A nanobody against a Flavobacteriales PKD domain protein

Our target was a PKD domain-containing protein from Flavobacteriales, with this sequence: MTTNFLKYSLVSLFAISAFSCSNDDDAIDQTKPSITINSPKNEQHLHVGETINVDAVITDDRAISSYKIDIHYAGDGHTHEHRTAAEPWNYKFDEKVSGNVSRYAVKRSIEIPHNIQDGHYHFGIIAIDKSGNERKTYIEIEIADHGHEHKK

Our starting nanobody, numbered sequentially along the chain, was this: QVQLQESGGGLVQAGGSLRLSCAASGTTIDDEEVGWYRQAPGKEREFVATIAEEDLTFYADSVKGRFTISRDNAKNTVYLQMNSLKPEDTAVYYCAVYDLSGWSSSGDNWYWGQGTQVTVSS

Computed backbone of the complex, before any changes:
């Protein structure tokens, strides 16, 4: 029984078919969104009953999923232990961003309640992209009470 | 559980310096607002300094130019360098983190340490 064997053809074909392709190059998106807050300004002075006109821009290298607005009391006012005072204000808002957009303009009016604790507040925007990367950007605002004593 | 441990307090002469440390566990501070607050006996707790994402810093007017907040993300630790100390800086100093991982429209997101005493003598 005589046979001619071709012994080199089988290994080469499999080596060629295993190829480097864009699959190996797909990187996990680790780039956080960017946030520019145009309004309010850092260290802006406001009063109870005024409106904060939020103007900010969120950008991402791929797509934005959602954002949040957070306002919380940071201090420089009364405590309940010392004397009767108005309660600290907390404001939280969140919104999903529809579609596959890499830039989103945040335009929102927020009314500052009356009868809240005056002092320093932190205003922040939290942006989340569709890969789950998150950026937080905070500024300081000062909210004053209109409680002027008249003619005294 | 978010836990904060302050250290570095003590007694110091006016014009001296102290460095406070706050080690965090149960959260990472690199993305959170972290800061220092203080309370003197019979007074309201007051803001001292915070550091936020991108190392944005905020200071109370009474400490600007004298105190510096910083953090070491590798050690999950925030610091307060206090220079040119005055007797009116005497207080218990609290580390605090504002942790949004438990987002709630009605919840308080501040977590506090136990505090460290700073006493500045004349």

Every structure and binding outcome here was predicted by computation, and nothing was measured.

In the first mutant, E53H with Y98K seemed to hurt predicted binding badly. The binder's Glu53, in CDR2, had formed a salt bridge with target Lys32, and its Tyr98, in CDR3, had hydrogen-bonded to target Asp70. The mutant could not be placed reliably, and either loss might have been responsible.

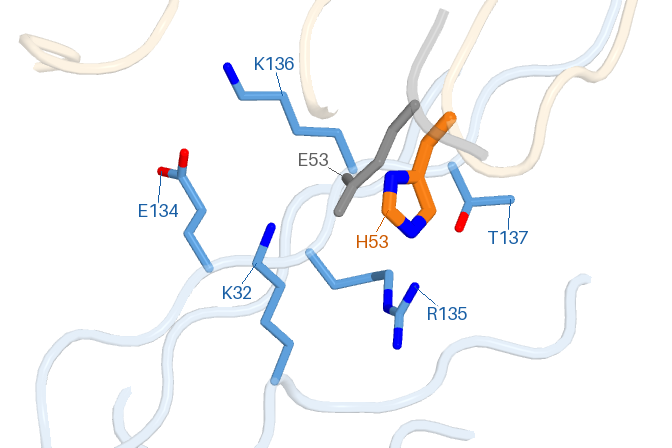
E53H near target Lys32, Arg135 and Lys136, with the old side chain gray, the new one orange and target residues blue. Dashes in these pictures mark polar contacts in a single prediction; the text counts only contacts that most of the models share.

When we introduced Y98R and L100Y, we saw much looser predicted binding. In the template, our best design so far, Tyr98 lay against target Asp70 and His72, and its CDR3 neighbor Leu100 against target Ile126. Two long or bulky replacements may have crowded this patch, but no dependable complex emerged to show it.

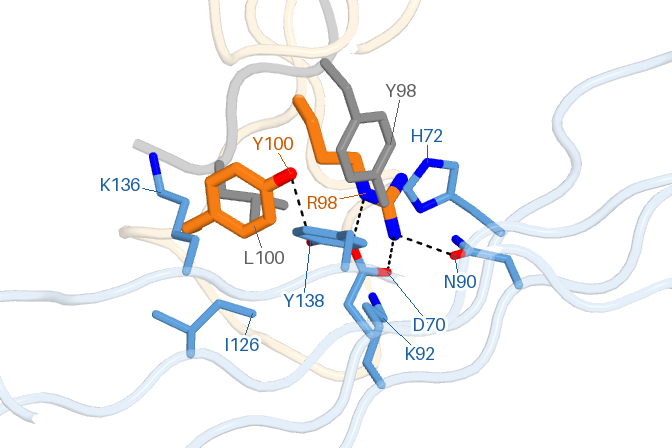
Y98R and L100Y near target Asp70, His72 and Ile126.

Y98K with L100E was probably a far worse binder. It put charges where a ring and a hydrophobic side chain had rested on the target's strands. Lysine might in principle have paired with target Asp70, yet the prediction found no convincing fit.

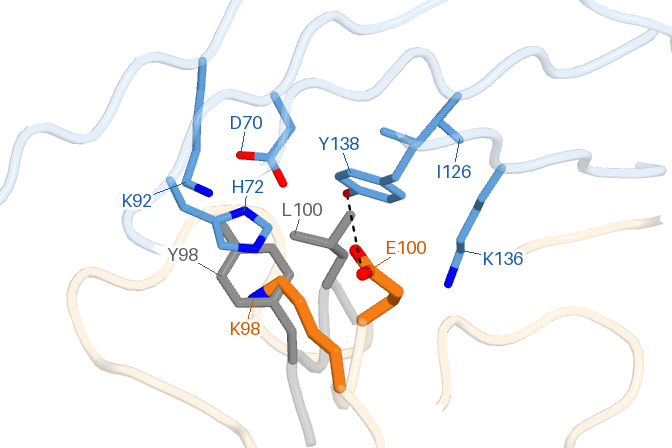
Y98K and L100E near target Asp70, His72 and Ile126.

Against the template, E54D with W103F lowered predicted affinity sharply. The binder's Glu54, in CDR2, had paired with target Arg135, while Trp103, in CDR3, had covered target Lys68, Asp70 and Lys92. Both replacements kept the chemistry but shrank the side chain, so reach may have mattered, although the mutant's position was uncertain.

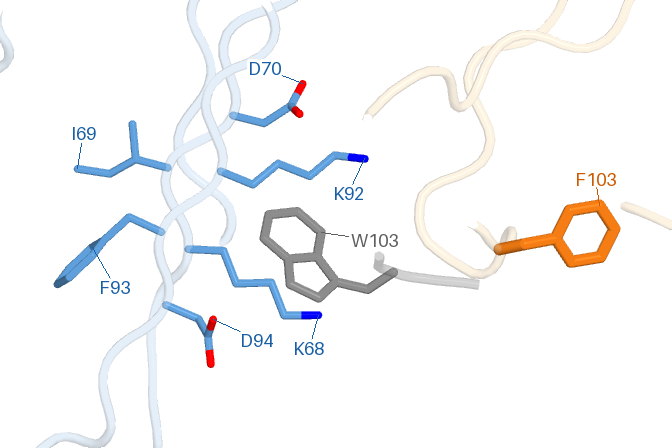
W103F, laid onto the template's pose, near target Lys68, Asp70 and Lys92.

E54D with N109G also seemed to hurt predicted binding severely. Besides shortening the acid facing target Arg135, it removed the CDR3 asparagine that had hydrogen-bonded to target Lys92. No trustworthy complex resulted, and we could not divide the blame.

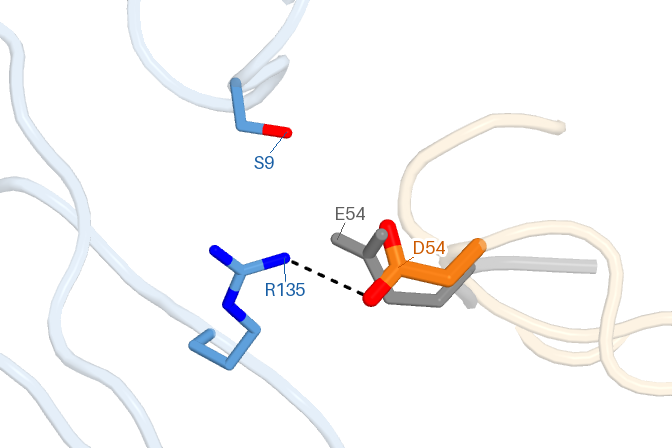
E54D near target Arg135.

With Y98S and L100M, we saw far weaker modelled binding. Serine kept a hydroxyl but lacked the ring that had carried it to target Asp70, and methionine offered target Ile126 a floppier partner than leucine. These were only possible reasons, since the mutant had no well-defined placement.

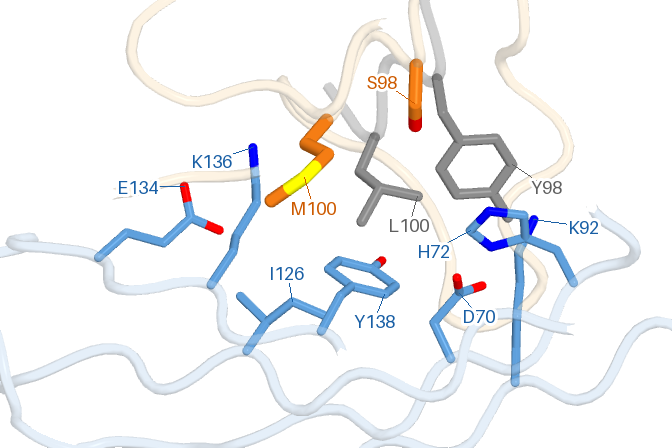
Y98S and L100M, laid onto the template's pose, near target Asp70, His72 and Ile126.

T50L was probably a worse binder. The binder's Thr50, in CDR2, had only grazed target His122, and with leucine the complex became uncertain. So light a contact explained little, though there may have been no room for a larger side chain.

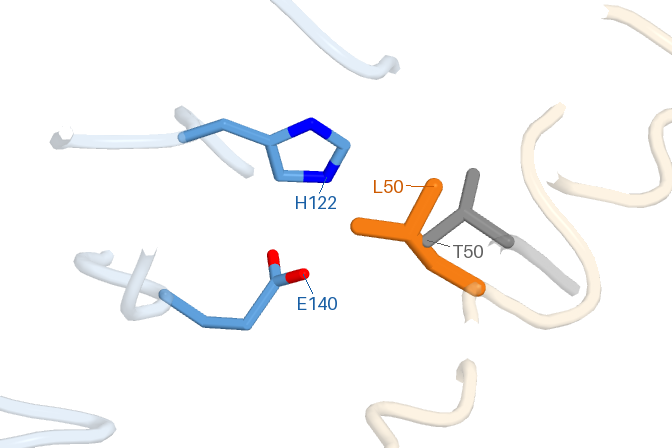
T50L near target His122 and Glu140.

Relative to the template, E32D with G107A raised predicted affinity. In CDR1, the shorter Asp32 kept the salt bridge to target Lys136, and in CDR3, Ala107 kept the backbone hydrogen bond to target Lys92. The unchanged contacts did not explain the gain, though either residue might have reduced flexibility. This mutant became the template.

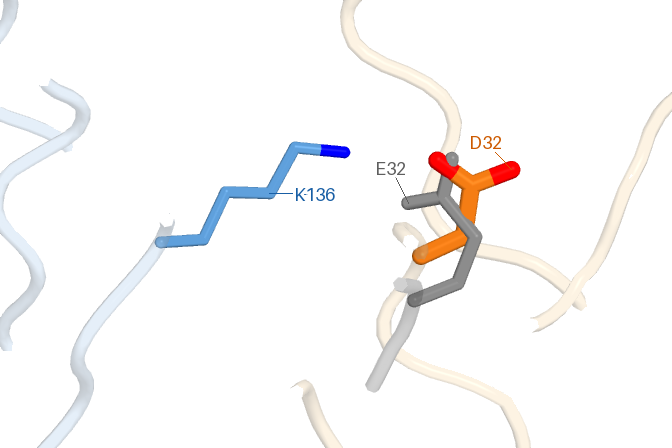
E32D near target Lys136.

Y98D seemed to hurt predicted binding greatly. It replaced the binder's ring on target His72 with a short acid close to target Asp70, and no credible complex remained. Lost packing and charge repulsion were both plausible causes.

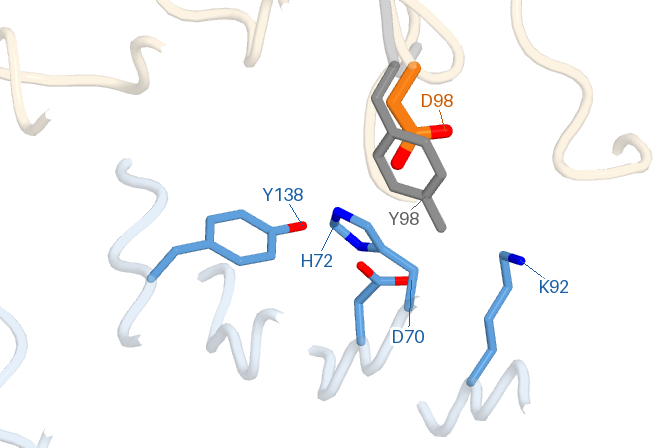
Y98D, laid onto the template's pose, near target Asp70 and His72.

When we introduced L56K, we saw much tighter predicted binding. The binder's Leu56, in CDR2, had brushed target Tyr138, and lysine brushed both that residue and target Asn42. Meanwhile, binder Ser104 and Ala107 lost their backbone hydrogen bonds to target Lys92. These contacts hardly accounted for the gain, although a charged residue may have suited the edge of the interface. We carried the mutation into the template.

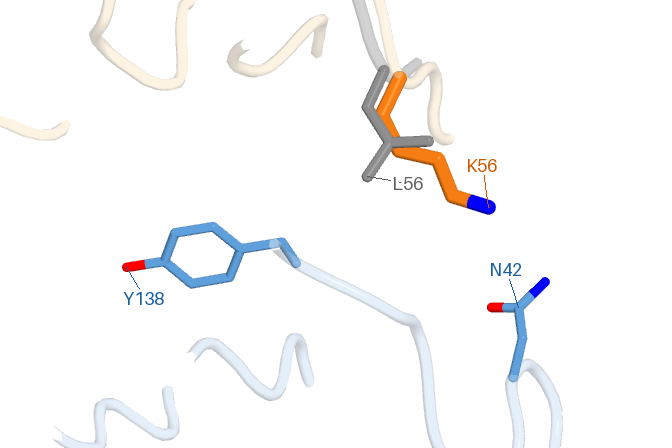
L56K near target Asn42 and Tyr138.

L100R was probably a much poorer binder. In this template, Leu100 rested on target Ile126 and Lys136. Arginine would have brought positive charge beside a hydrophobic residue and another positive charge, which may be why the mutant found no reliable placement.

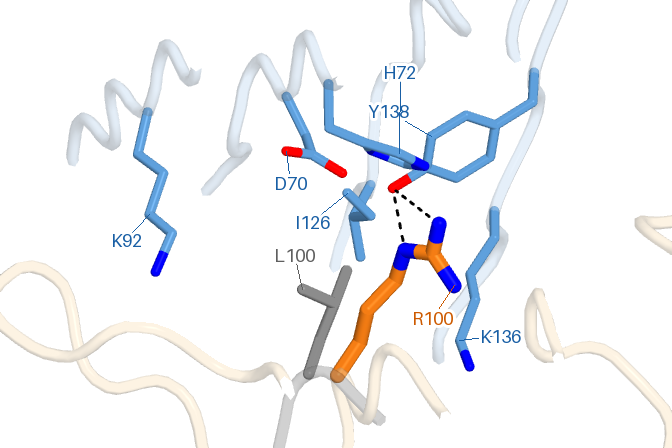
L100R near target Ile126 and Lys136.

With the template as the baseline, E54D with A107S lowered predicted affinity steeply. Binder Ser107 gained a backbone hydrogen bond to target Lys92, but Asp54 lost the bridge to target Arg135. Binder Thr50 now pressed on target His122, while Phe47 left that histidine, Phe58 left target Tyr138, and Trp103 lost a hydrogen bond to target Asp94. Aspartate was perhaps too short, as all the E54D mutants suggested, but none had tested it alone.

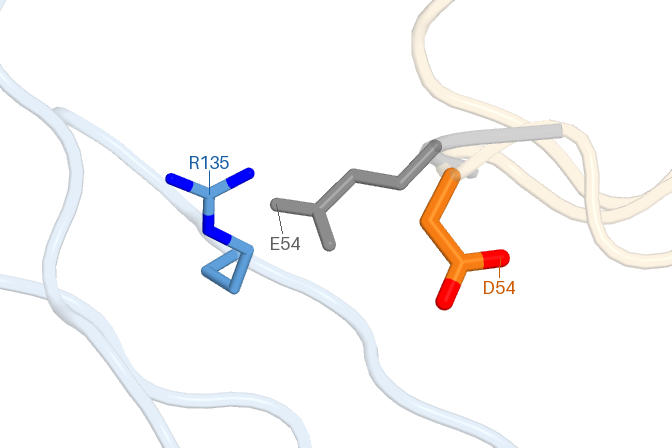
E54D near target Arg135.

Y98F seemed to hurt predicted binding heavily. The binder's ring still lay on target Asp70 and His72, but the hydrogen bond to Asp70 was gone. Because only the hydroxyl had been removed, this was our clearest sign that packing alone was insufficient here.

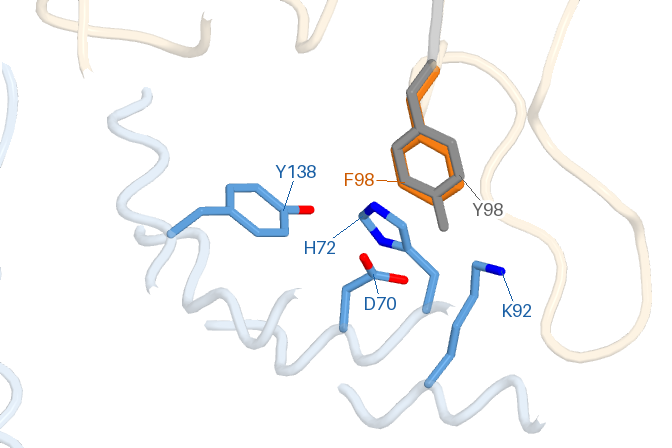
Y98F, laid onto the template's pose, near target Asp70 and His72.

With D31Y and G102D, we saw tighter modelled binding. In CDR1, Tyr31 gave up aspartate's salt bridge to target Lys32 and backbone hydrogen bond to target Lys136, which it now only skimmed. In CDR3, Asp102 lightly met target Lys92, where glycine had made no lasting contact. Binder Leu100 left target Ile126, but Asp30 gained a backbone hydrogen bond to target Lys136, and Asp32 packed against that lysine and hydrogen-bonded to target Tyr138. A better-seated CDR1 may have been the benefit, though neither mutation could be credited alone. Both entered the template.

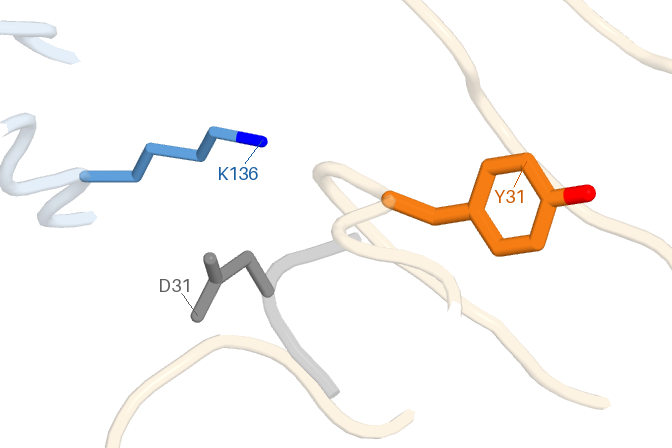
D31Y near target Lys136, with the old binder laid onto the new pose.

Y98D with S101N was probably a far weaker binder. The template's Tyr98 now hydrogen-bonded to both target Asp70 and His72, whereas Ser101, also in CDR3, had no stable partner. The complex became unreliable, and the earlier Y98D result suggested that losing tyrosine was reason enough.

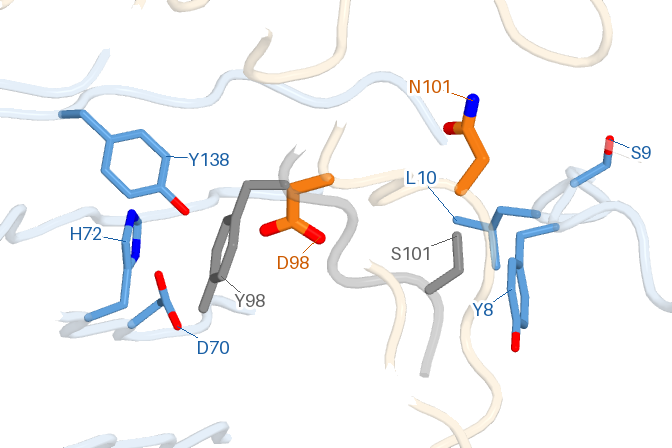
Y98D and S101N, laid onto the template's pose, near target Asp70, His72 and Tyr138.

Compared with the template, Y98H lowered predicted affinity. The binder's histidine still lay on target His72 but lost both tyrosine's hydrogen bonds and its packing on target Asp70. Elsewhere, binder Glu44 left target His80, Leu100 returned to target Ile126, and Ser62 hydrogen-bonded to the backbone of target Gly77. The smaller polar ring appeared to be only a partial substitute.

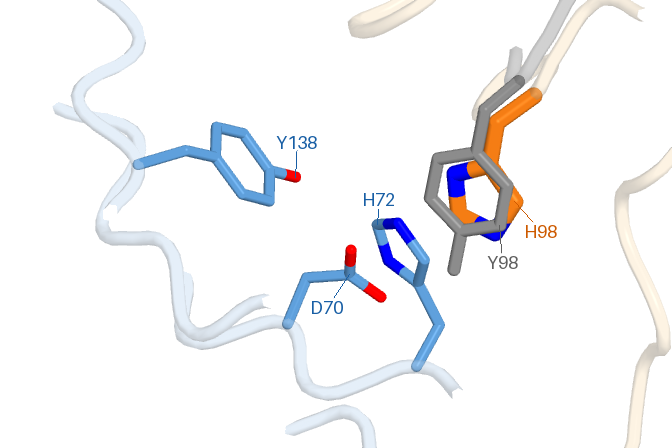
Y98H near target Asp70 and His72.

E53R seemed to hurt predicted binding badly. Beyond its bridge to target Lys32, the binder's Glu53 had lain against target Arg135 and Lys136 and hydrogen-bonded to the latter's backbone. Arginine yielded no convincing complex, plausibly because this positive cluster repelled it.

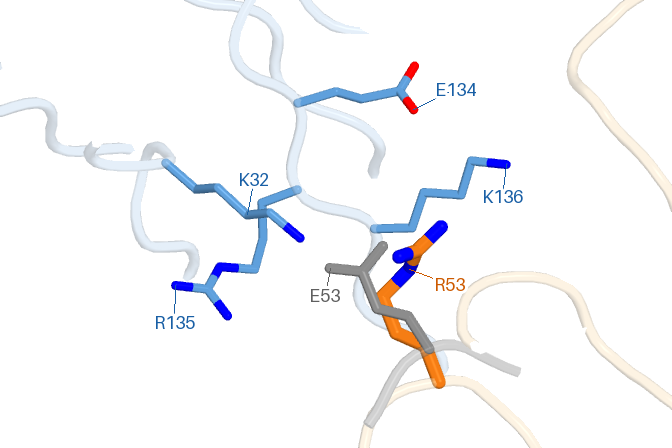
E53R near target Lys32, Arg135 and Lys136.

When we introduced Y111N, predicted binding stayed about the same. Neither residue at this CDR3 position held a persistent contact with the target, which probably explained the indifference. We kept the template.

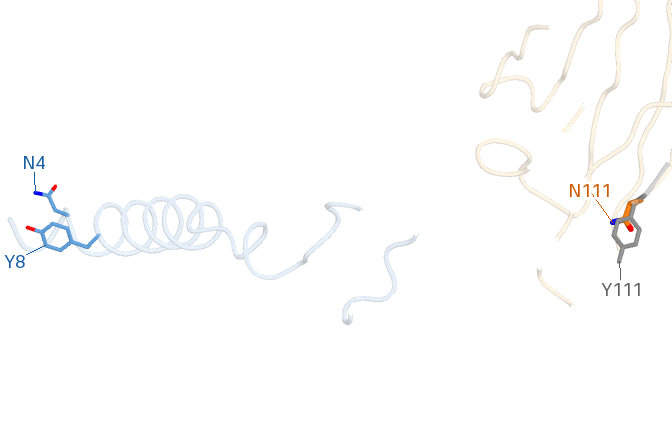
Y111N with target Asn4 and Tyr8.

The best design overall carried D31Y, E32D, L56K, G102D and G107A. It had a confidently modelled interface and was predicted to bind far better than the start. Its sequence was this: QVQLQESGGGLVQAGGSLRLSCAASGTTIDYDEVGWYRQAPGKEREFVATIAEEDKTFYADSVKGRFTISRDNAKNTVYLQMNSLKPEDTAVYYCAVYDLSDWSSSADNWYWGQGTQVTVSS

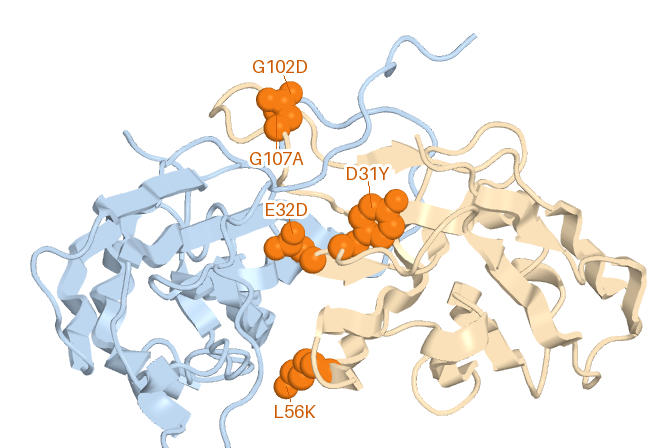
The final complex, with the target pale blue, the binder pale orange and the side chains that differ from the start as orange spheres.

So what did this target want? The predictions favored tyrosine at binder position 98, with both ring and hydroxyl meeting target Asp70 and His72. They favored acids facing the target's positive patch: Glu53 for Lys32, Glu54 for Arg135 and Asp32 for Lys136. In CDR3, the best design kept hydrophobic Leu100 against target Asp70, broad Trp103 across target Lys68, Asp70 and Lys92 through Asp94, and Asn109 bonded to target Lys92, though the last two were only changed in pairs.

Other support was modelled but untested. Binder Glu33 hydrogen-bonded to target His72 and His122, aromatic Phe47, Phe58 and Trp110 supplied packing, and framework Lys43, Glu44 and Glu46 held the target loop from Thr79 to Arg83.

The predictions argued against replacing binder Tyr98, placing arginine at 53 or 100, putting leucine at 50 and, less certainly, shortening Glu54. They favored leaving that core intact and working around it, where lysine at 56 gave the largest predicted gain.